# Covering the helical face of a MarR-family regulator

The surface covered here belongs to a DNA-binding MarR family transcriptional regulator from Actinomycetes. One side of it is a helical stretch from Asp15 to Arg37, which mixes acids (Asp15, Asp19, Asp23), greasy residues (Ile18, Phe22) and bases (Arg29, Arg37). Beside it lie Ser42 to Arg47, the region from Gly69 to Arg84, and a small patch around Val149.

The binder is a 76-residue minibinder with two helices at the interface. In the starting design, helix 1 ran from Val149, touched by Ala5 and Ile8, past Phe22, under Tyr15, to a polar centre. There Asp23 paired with target Arg29 and Arg47, and Glu27 with Arg37. Helix 2 followed the acidic stretch, with Lys65, Lys69 and Arg73 facing target aspartates and Phe68 on Ile18 and Phe22.

Structures and binding outcomes alike are computed; none has been measured. In each round several edits were made together on the reference, the best design so far.

Target sequence: MAEEAAPRQRFGSSDVLIDELFDTTHRVRTFVDGRLREHGASVARLRTLRVLALADGPLRMRDLAEHVGNAPRTTTTIVDSLERDGLLARVRHPTDRRAFLLTLTPEGERRHREAEELDRAALAVATGALGGAEREQLRVLLGRIRSAVADGSGGSGSGGGGSSDGGDDTDG

Starting binder sequence: GESKAEKILALLVAYDKAMNQFDNIAEAIEIPKEENGDDDDAKEILEKLLKKVKEKRDEAHEEFKSQFKSILRSNS

Computed backbone of the complex, before any changes:
Amino acid sequence: MAEEAAPRQRFGSSDVLIDELFDTTHRVRTFVDGRLREHGASVARLRTLRVLALADGPLRMRDLAEHVGNAPRTTTTIVDSLERDGLLARVRHPTDRRAFLLTLTPEGERRHREAEELDRAALAVATGALGGAEREQLRVLLGRIRSAVADGSGGSGSGGGGSSDGGDDTDG
Amino acid sequence: GESKAEKILALLVAYDKAMNQFDNIAEAIEIPKEENGDDDDAKEILEKLLKKVKEKRDEAHEEFKSQFKSILRSNS
Repeated sequence: MAEEAAPRQRFGSSDVLIDELFDTTHRVRTFVDGRLREHGASVARLRTLRVLALADGPLRMRDLAEHVGNAPRTTTTIVDSLERDGLLARVRHPTDRRAFLLTLTPEGERRHREAEELDRAALAVATGALGGAEREQLRVLLGRIRSAVADGSGGSGSGGGGSSDGGDDTDG
Repeated sequence: GESKAEKILALLVAYDKAMNQFDNIAEAIEIPKEENGDDDDAKEILEKLLKKVKEKRDEAHEEFKSQFKSILRSNS
């Protein structure tokens, strides 16, 4: 009669939840990036367009780099590519004539909206295994975790900039 | 001192920044890789670099998970 100790995983149930949360987020992020790349976008390009679309006016390169992840050289490479594609432009700074600011072109704004739609569609596919009640339950549970994390900051408007309000009518 | 909630928030901010940084680096490699599609030597070098970036991203991901769990287990 073999006596076996209970698996240590049972004593680490919070560890399993954290593993699942981070691993799922990572896999969803990768899936979304793949879908965006099929349509000439990427998570990195979408983030750059999104920062410019939401900004209160044109941005300096260093301000954009700070918003997208503090990688000036890599940010410049992405910005130069977006400019070559006609999605953003440099405009002259209104009070510093030697400075240029970055802003979306009309095509850049259109591509931002398209990429946001693709992002939302990819996320819908990723959650497609879940029924409506399960999605609502998951949303509530994730919200409770976010609230617990945010309580110590006292911050209003925690800035998860995901445009997830897609109460769209579907033809189904 | 710094509360558990403040530590967790700071860690989540750092995680998001790190993952975004890896995404940006990967895109900056993909751009010249696509531009050099006919140069097999250049493409191979860039593919190897991209693979290394993705490996570092996975390592960072695991490290952030470990740090998150450590904060959750601590009493503050």

## 1. Q21R/N24S/H61Y/K65R

The model said Q21R/N24S/H61Y/K65R would weaken the interface with the target, and by a large margin, so the starting design stayed the reference. In it, the side chain of binder Asn24 hydrogen-bonded to the backbone of target Val68 and lay on Ile78. His61 covered Phe22 and His26 and hydrogen-bonded to Asp23, while Lys65 formed salt bridges with Asp19 and Asp23. Gln21 made only slight contact with Gly69 and Asn70. The variant had no reliable predicted placement, so its new contacts cannot be read. One possible factor is that serine is shorter than asparagine and may not reach Val68.

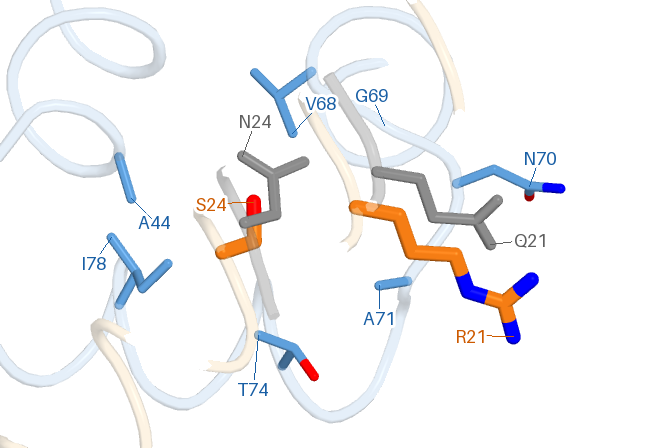
Close-up of N24S and Q21R near target Val68, Gly69, Asn70 and Ile78, with the old side chains gray, the new ones orange and the target's residues blue. Throughout, dashed lines are the polar contacts of just the one model drawn; a bond that most other predictions lack is treated as absent in the text.

## 2. A5P/E6Q/L9Q/H61N

Once A5P/E6Q/L9Q/H61N was made, the binder was predicted to grip the target more tightly than the reference did, and all four edits were carried forward. Binder residue 5 shifted from target Val149 to Gly152 and Gly154 as proline replaced alanine. Gln9 settled against Ala150, where Leu9 had only grazed Val149. Residue 6 had no lasting contact before or after. Asn61 kept His26 but gave up His61's contacts with Phe22 and Asp23, and the binder's unchanged Phe64 now covered Phe22. The smaller asparagine may have left room for that.

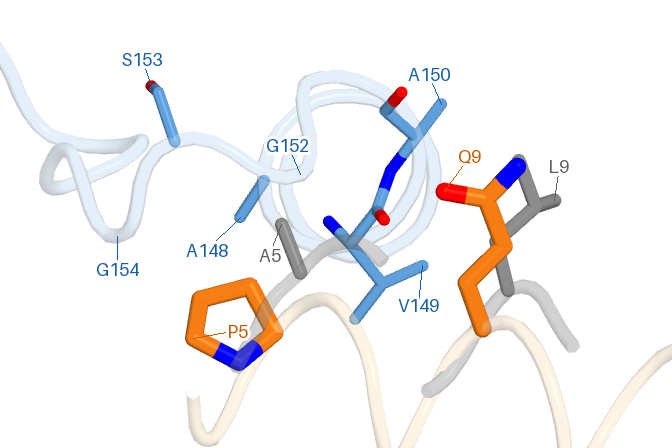
Close-up of A5P and L9Q beside target Val149, Ala150, Gly152 and Gly154.

## 3. I25K/A28E/E30R

According to the prediction, I25K/A28E/E30R made the binder better at holding the target, and the three edits joined the reference. Binder Glu28 hydrogen-bonded to target Thr74 and still touched Thr77, which Ala28 had covered alone. Residue 25 stayed at the fringe of Thr74. Arg30 lay along Arg37 as Glu30 had, but now with like charges close together. Elsewhere, Met19 came to rest on Arg29, Arg57 hydrogen-bonded to Thr30, and Glu27 exchanged its salt bridge with Arg37 for one with Arg45. Glu35 lost its salt bridge with Arg84. A likely help was the polar group at residue 28, since alanine's side chain cannot hydrogen-bond to a threonine.

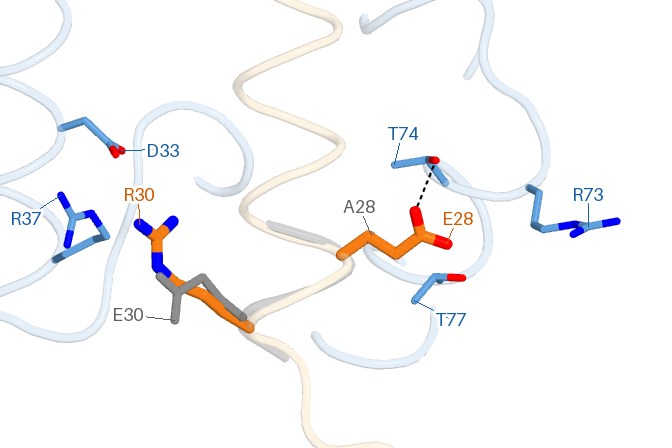
Close-up of A28E and E30R near target Arg37, Thr74 and Thr77.

## 4. M19D/N24V/K69Y

With M19D/N24V/K69Y, this binder was predicted to bind the target far more loosely, and the reference did not change. Binder Asp19 added a salt bridge with target Arg29. Val24 gave up Asn24's hydrogen bonds to Arg47 and the Val68 backbone, and touched Asn70, Thr74 and Ile78 instead. Tyr69 still lay on Asp15 and Ile18 and hydrogen-bonded to Asp19, but Lys69's salt bridge with Asp19 was gone. Hydrogen bonds from Asn20 to Arg29 and from Arg57 to Thr30 also disappeared. Losing a positive charge beside Asp19 may have contributed.

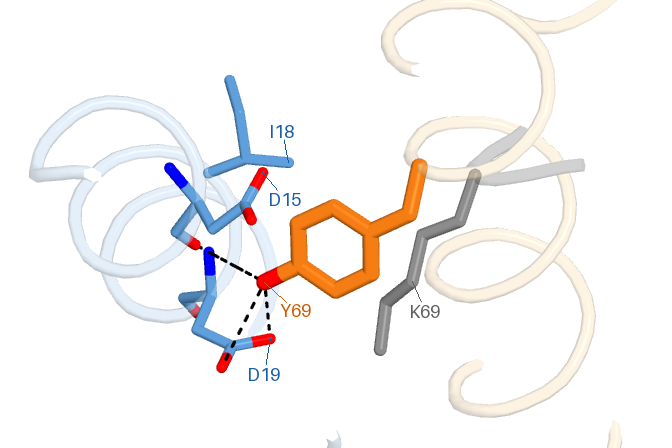
Close-up of K69Y against target Asp15, Ile18 and Asp19.

## 5. Y15V/E27D/R30K/R73Y

The model said Y15V/E27D/R30K/R73Y would weaken the interface with the target severely, and none of it was kept. In the reference, binder Tyr15 covered target Phe22, and Arg73 held Asp15 in a salt bridge. Glu27 hydrogen-bonded to Ser42, paired with Arg45 and lay on Ala44 and Ile78, while Arg30 rested against Arg37. The model could not place the variant dependably, so what replaced these contacts is unknown. Valine is smaller than tyrosine and not aromatic, so it probably offers Phe22 less cover.

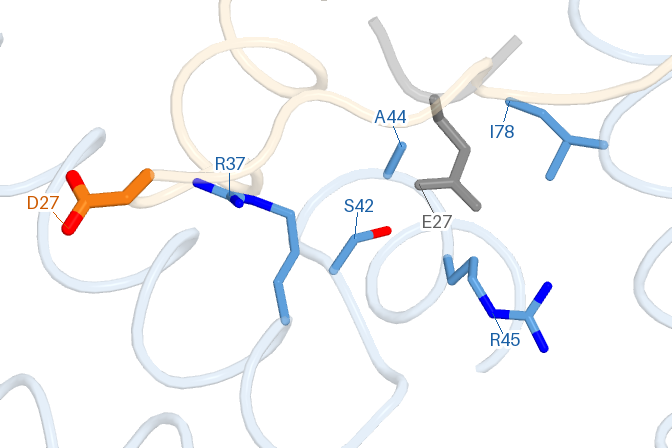
Close-up of E27D near target Ser42, Ala44, Arg45 and Ile78, with the variant laid onto the earlier design's pose.

## 6. L12I/D23E/R30Y/L72F

Once L12I/D23E/R30Y/L72F was made, the binder was predicted to grip the target much more loosely than the reference did, which therefore stood. Binder Asp23 had paired with both Arg29 and Arg47 of the target while resting on Val43. Leu72 had covered Ile18, Arg30 had lain on Arg37, and Leu12 had only brushed Phe22. No trustworthy pose emerged for the variant. Glutamate keeps the negative charge of aspartate but is longer, and may fit less well between the two arginines.

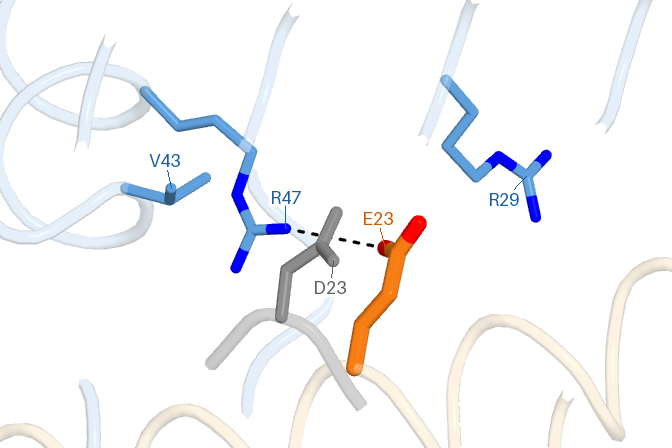
Close-up of D23E near target Arg29, Val43 and Arg47.

## 7. D16E/E28D/R30V/R73H

According to the prediction, D16E/E28D/R30V/R73H made the binder much worse at holding the target, so the reference was left alone. It had relied on a salt bridge from binder Asp16 to target Arg29, on Glu28's contacts with Thr74 and Thr77, on Arg30 against Arg37, and on Arg73 paired with Asp15. The variant's position on the target was too uncertain to show what became of them. Histidine is often uncharged near neutral pH, so it may be a weaker partner for Asp15 than arginine.

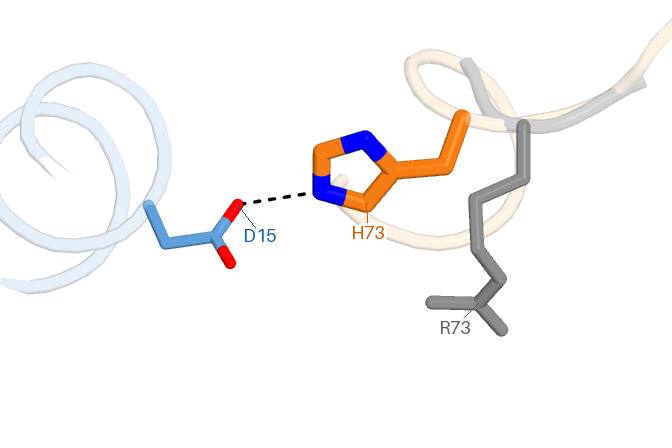
Close-up of R73H beside target Asp15.

## 8. P5D/D58G/F68Y

With P5D/D58G/F68Y, this binder was predicted to bind the target far more loosely, and the edits were dropped. Binder Pro5 had touched target Val149 and Gly152, Asp58 had hydrogen-bonded to His26, and Phe68 had covered Ile18 and Phe22. The new arrangement could not be predicted with confidence. Glycine has no side chain with which to replace the bond to His26, which may be part of the loss.

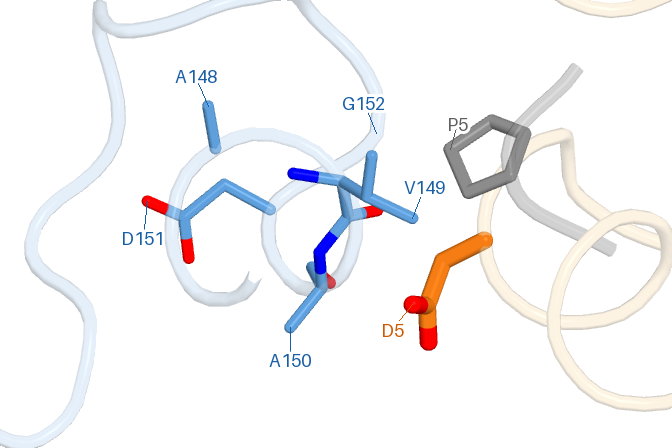
Close-up of P5D near target Val149 and Gly152.

## 9. Y15R/D23P/R57K/K65M

The model said Y15R/D23P/R57K/K65M would weaken the interface with the target by a wide margin, and the reference carried on. All four positions had been in use. Binder Tyr15 lay on target Phe22, and Asp23 paired with Arg29 and Arg47. Arg57 covered His26 and hydrogen-bonded to Thr30 despite the like charge of nearby Arg29. Lys65 paired with Asp23 and touched Asp19 and Phe22. The variant gave no dependable pose. Uncharged methionine cannot form lysine's salt bridge, which may account for some of the damage.

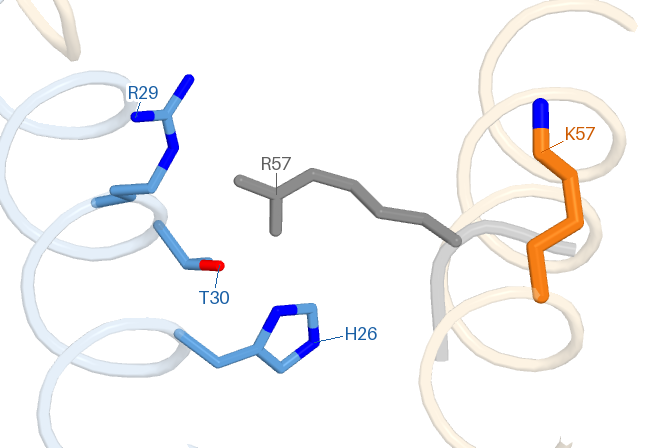
Close-up of R57K near target His26, Arg29 and Thr30, with the variant laid onto the earlier design's pose.

## 10. Y15N/N24V/R57S/N61G

Once Y15N/N24V/R57S/N61G was made, the binder was predicted to grip the target far more loosely than the reference did, and nothing was carried forward. Given up were binder Tyr15's cover of target Phe22, Asn24's hydrogen bonds to Arg47 and the Val68 backbone, and Arg57's contacts with His26 and Thr30. Asn61 had also touched His26 and hydrogen-bonded to Asp23. Where the new side chains would sit remained unclear. Serine is much shorter than arginine and may not reach both His26 and Thr30.

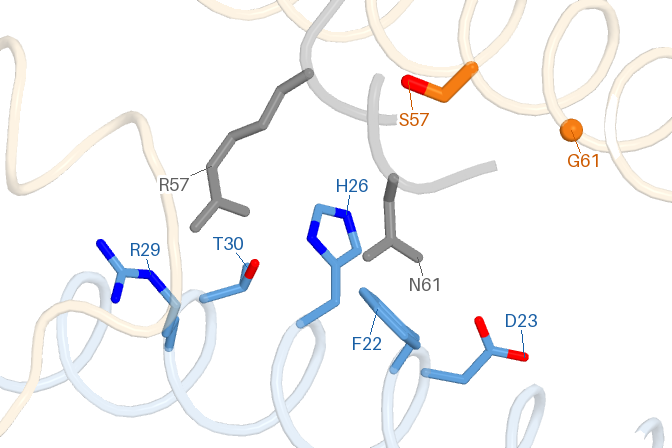
Close-up of R57S and N61G near target Asp23, His26 and Thr30, with the variant laid onto the earlier design's pose.

## 11. P5K/E27Q/N61D

According to the prediction, P5K/E27Q/N61D made the binder much worse at holding the target, and the reference was retained. Binder Pro5 had rested on target Val149 and Gly152. Glu27 had combined a hydrogen bond to Ser42 with a salt bridge to Arg45, and Asn61 had bonded to Asp23 and touched His26. The model offered no firm placement for the variant. An aspartate at residue 61 would bring a second negative charge towards target Asp23, a plausible source of repulsion.

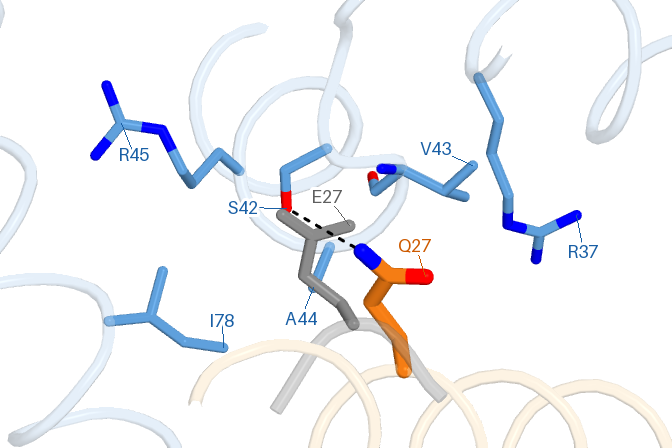
Close-up of E27Q near target Ser42, Ala44, Arg45 and Ile78.

## 12. M19F/N24D/N61H

With M19F/N24D/N61H, this binder was predicted to bind the target about as well as the reference, which was kept. Binder Phe19 reached target His26 as well as Arg29. Asp24 formed a salt bridge with Arg47 and a hydrogen bond to Asn70, still touching Ile78 but no longer bonding to Val68. His61 kept Asp23 and His26 and added Phe22, which Leu12 also now touched. In exchange, Asp23 lost its salt bridge with Arg47, and Asn20 its hydrogen bond there. The two acids may simply have traded places on the same arginine.

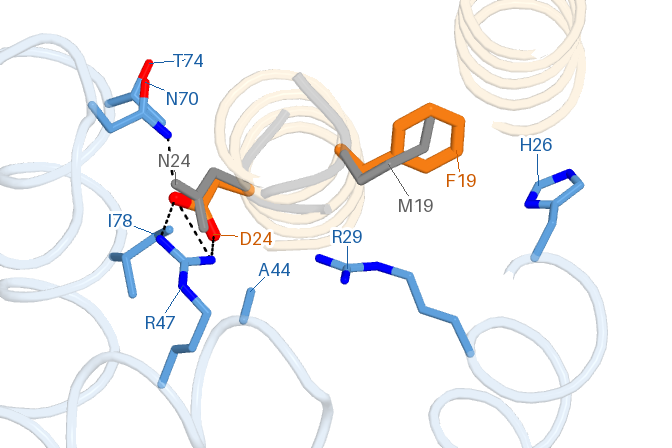
Close-up of N24D and M19F near target His26, Arg29, Arg47, Asn70 and Ile78.

## 13. Q9K/N24A/R57M/Q67M

The model said Q9K/N24A/R57M/Q67M would weaken the interface with the target heavily, so the reference remained. Binder Gln9 and Gln67 had no lasting target contact to lose. Asn24 had bonded to target Arg47 and the Val68 backbone, and Arg57 to Thr30 while covering His26. No clear pose was available for the variant. Nonpolar methionine is a poor substitute for arginine's hydrogen bond, though this round cannot separate that from the effect of N24A.

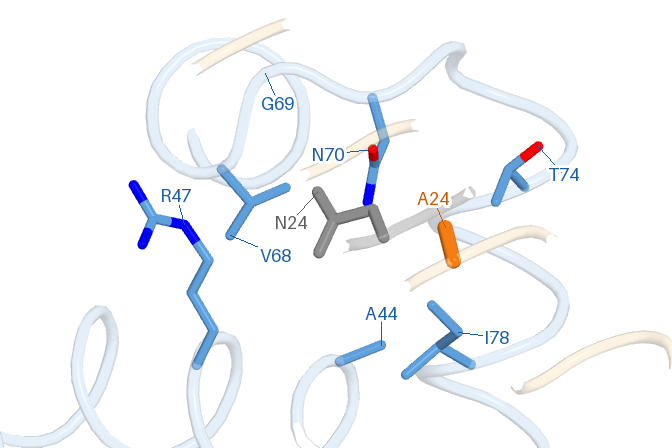
Close-up of N24A near target Arg47, Val68 and Ile78.

## 14. P5T/M19E/N61S/F64L

Once P5T/M19E/N61S/F64L was made, the binder was predicted to grip the target more loosely than the reference did, and the edits were set aside. Binder Thr5 kept target Val149 but not Gly152. Glu19 gained a salt bridge with Arg29 and a hydrogen bond to His26. Against that, Ser61 lost Asp23 and His26, and Leu64 lost Phe22. Hydrogen bonds from Arg57 to Thr30 and from Asp58 to His26 went too. Leucine, smaller than phenylalanine and not aromatic, may have been unable to cover Phe22 from residue 64.

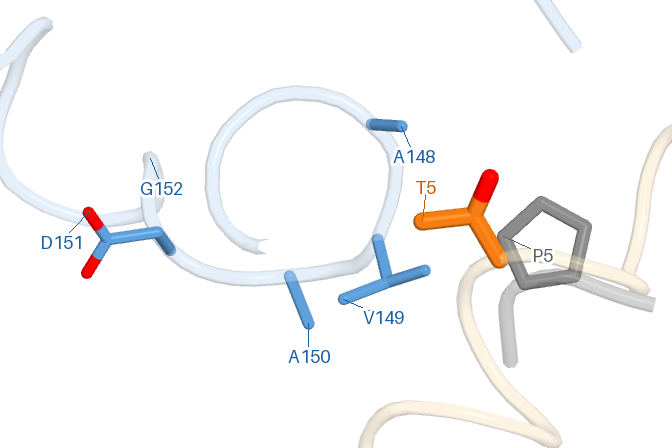
Close-up of P5T near target Val149 and Gly152.

## 15. P5I/Q6I/I8Y/D23F

According to the prediction, P5I/Q6I/I8Y/D23F made the binder much worse at holding the target, and the reference was unchanged. Binder Pro5 and Ile8 had both rested on target Val149, Gln6 had touched nothing steadily, and Asp23 had paired with Arg29 and Arg47. The replacement contacts could not be resolved. Phenylalanine carries no charge to offer the two arginines, a likely contributor.

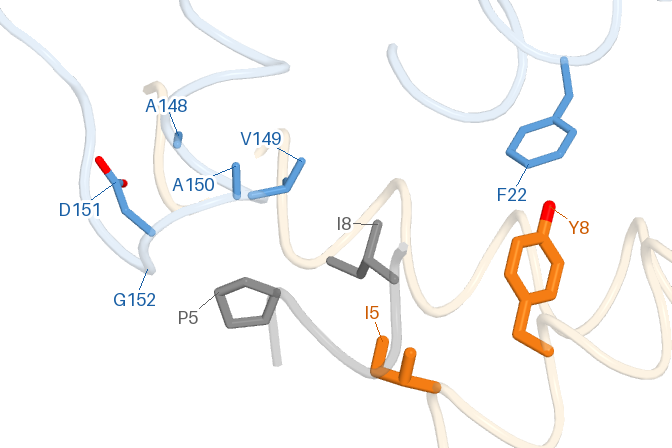
Close-up of P5I and I8Y near target Val149 and Gly152, with the variant laid onto the earlier design's pose.

## 16. E27F/E28K/R30K

With E27F/E28K/R30K, this binder was predicted to bind the target far more loosely, and no edit was adopted. Binder Glu27 had joined target Ser42 and Arg45, Glu28 had hydrogen-bonded to Thr74, and Arg30 had lain on Arg37. The variant's pose was too doubtful to interpret. The side chain of phenylalanine can replace neither the salt bridge nor the hydrogen bond made by Glu27, which may have mattered.

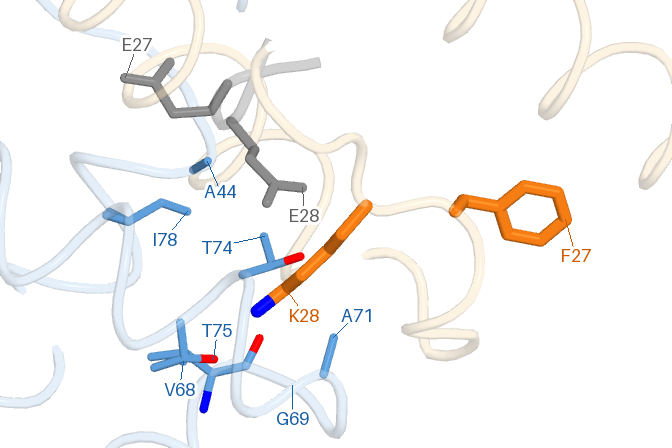
Close-up of E27F and E28K near target Ala44, Thr74 and Ile78, with the variant laid onto the earlier design's pose.

## 17. K17R/N24A/P32L/S76N

The model said K17R/N24A/P32L/S76N would strengthen the interface with the target, and all four edits entered the reference. Binder Ala24 only grazed target Ala44, Asn70, Thr74 and Ile78, without Asn24's hydrogen bonds. Residues 17 and 32 lost their marginal contacts with Asn70 and Arg84, and residue 76 had none before or after. Glu35 regained its salt bridge with Arg84, but Asp23 and Asn20 let go of Arg47, and Glu27 of Arg45. On balance, these contacts do not explain the predicted gain.

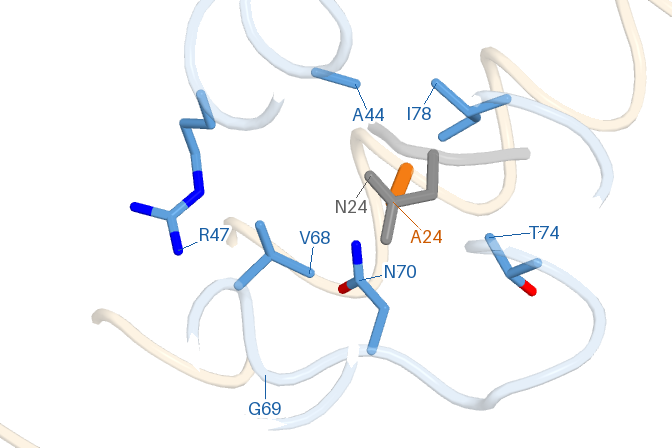
Close-up of N24A near target Ala44, Asn70, Thr74 and Ile78.

## 18. P5Y/D16H/A24L/E35G

Once P5Y/D16H/A24L/E35G was made, the binder was predicted to grip the target far more loosely than the reference did, which was kept. Binder Tyr5 covered target Ala148 as well as Val149, and Leu24 spread over Val68, Gly69, Thr74 and Ile78. But His16 merely grazed Gly172 in place of Asp16's salt bridge with Arg29, and Gly35 lost the one with Arg84. Hydrogen bonds from Arg57 to His26 and from Asn61 to Asp23 also vanished. The loss of two acids that had faced arginines may have outweighed the added greasy contact.

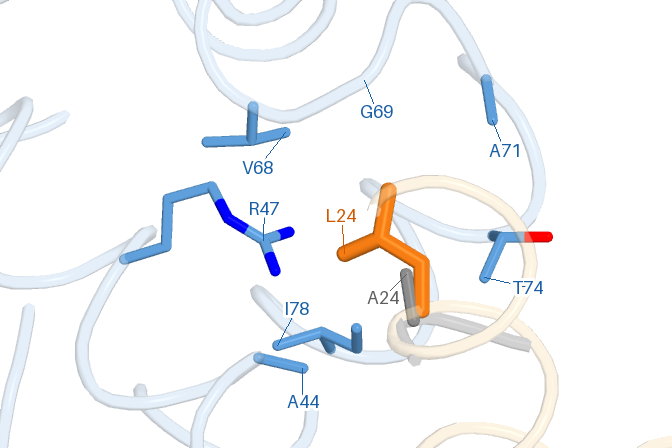
Close-up of A24L near target Val68, Gly69, Thr74 and Ile78.

## The best design

The best design overall was the reference set in round 17, predicted to bind far better than the starting design. It carries A5P/E6Q/L9Q/K17R/N24A/I25K/A28E/E30R/P32L/H61N/S76N.

Final binder sequence: GESKPQKIQALLVAYDRAMNQFDAKAEEIRILKEENGDDDDAKEILEKLLKKVKEKRDEANEEFKSQFKSILRSNN

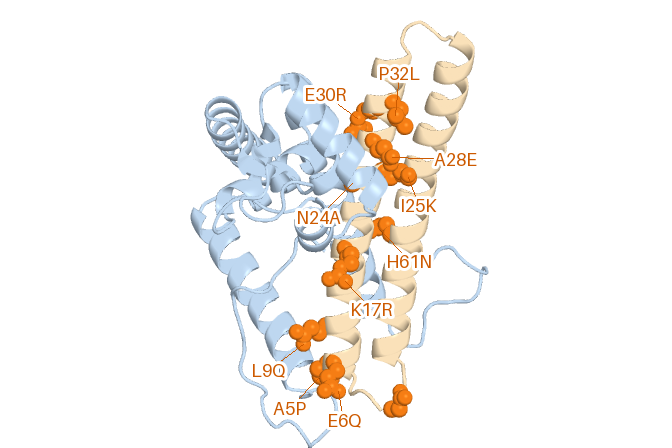
The whole final complex, with the target pale blue, the binder pale orange and the side chains that differ from the start shown as orange spheres.

## What this target wants from a binder

Edits always came in groups, so these lessons are what the predictions favor, not proven effects of single residues.

On helix 1, they favor acids facing the target's bases: Asp16 and Asp23 towards Arg29, and Glu35 towards Arg84. Every replacement tried at these three positions sat in a round that fell far behind, even the charge-preserving D16E and D23E. Glu27, beside Ser42, Ala44, Arg45 and Ile78, and Glu28, on Thr74 and Thr77, followed the same pattern once in place. Arg30 did too, despite its closeness to Arg37.

On helix 2, they favor bases facing acids: Lys65 towards Asp23, Lys69 towards Asp19 and Arg73 towards Asp15. Arg57 suits His26 and Thr30, and lysine, serine and methionine there all came in losing rounds.

Phe22 calls for aromatic cover from Tyr15, Phe64 and Phe68. Residue 61 should be a polar side chain that can reach Asp23 and His26. Asparagine and histidine both served, while tyrosine, glycine, aspartate and serine appeared only in losing rounds.

Two positions need more caution. At residue 5, proline beside Val149 was never bettered, but no round tested it alone. At residue 24, alanine appeared in both a losing and a winning round and aspartate in an even one, so hydrogen bonds there seem dispensable. Valine and leucine there appeared only in losing rounds.

The main things to avoid are removing a charge that faces its opposite, placing an acid near Asp23, and trading polar contacts for greasy bulk at the centre of helix 1.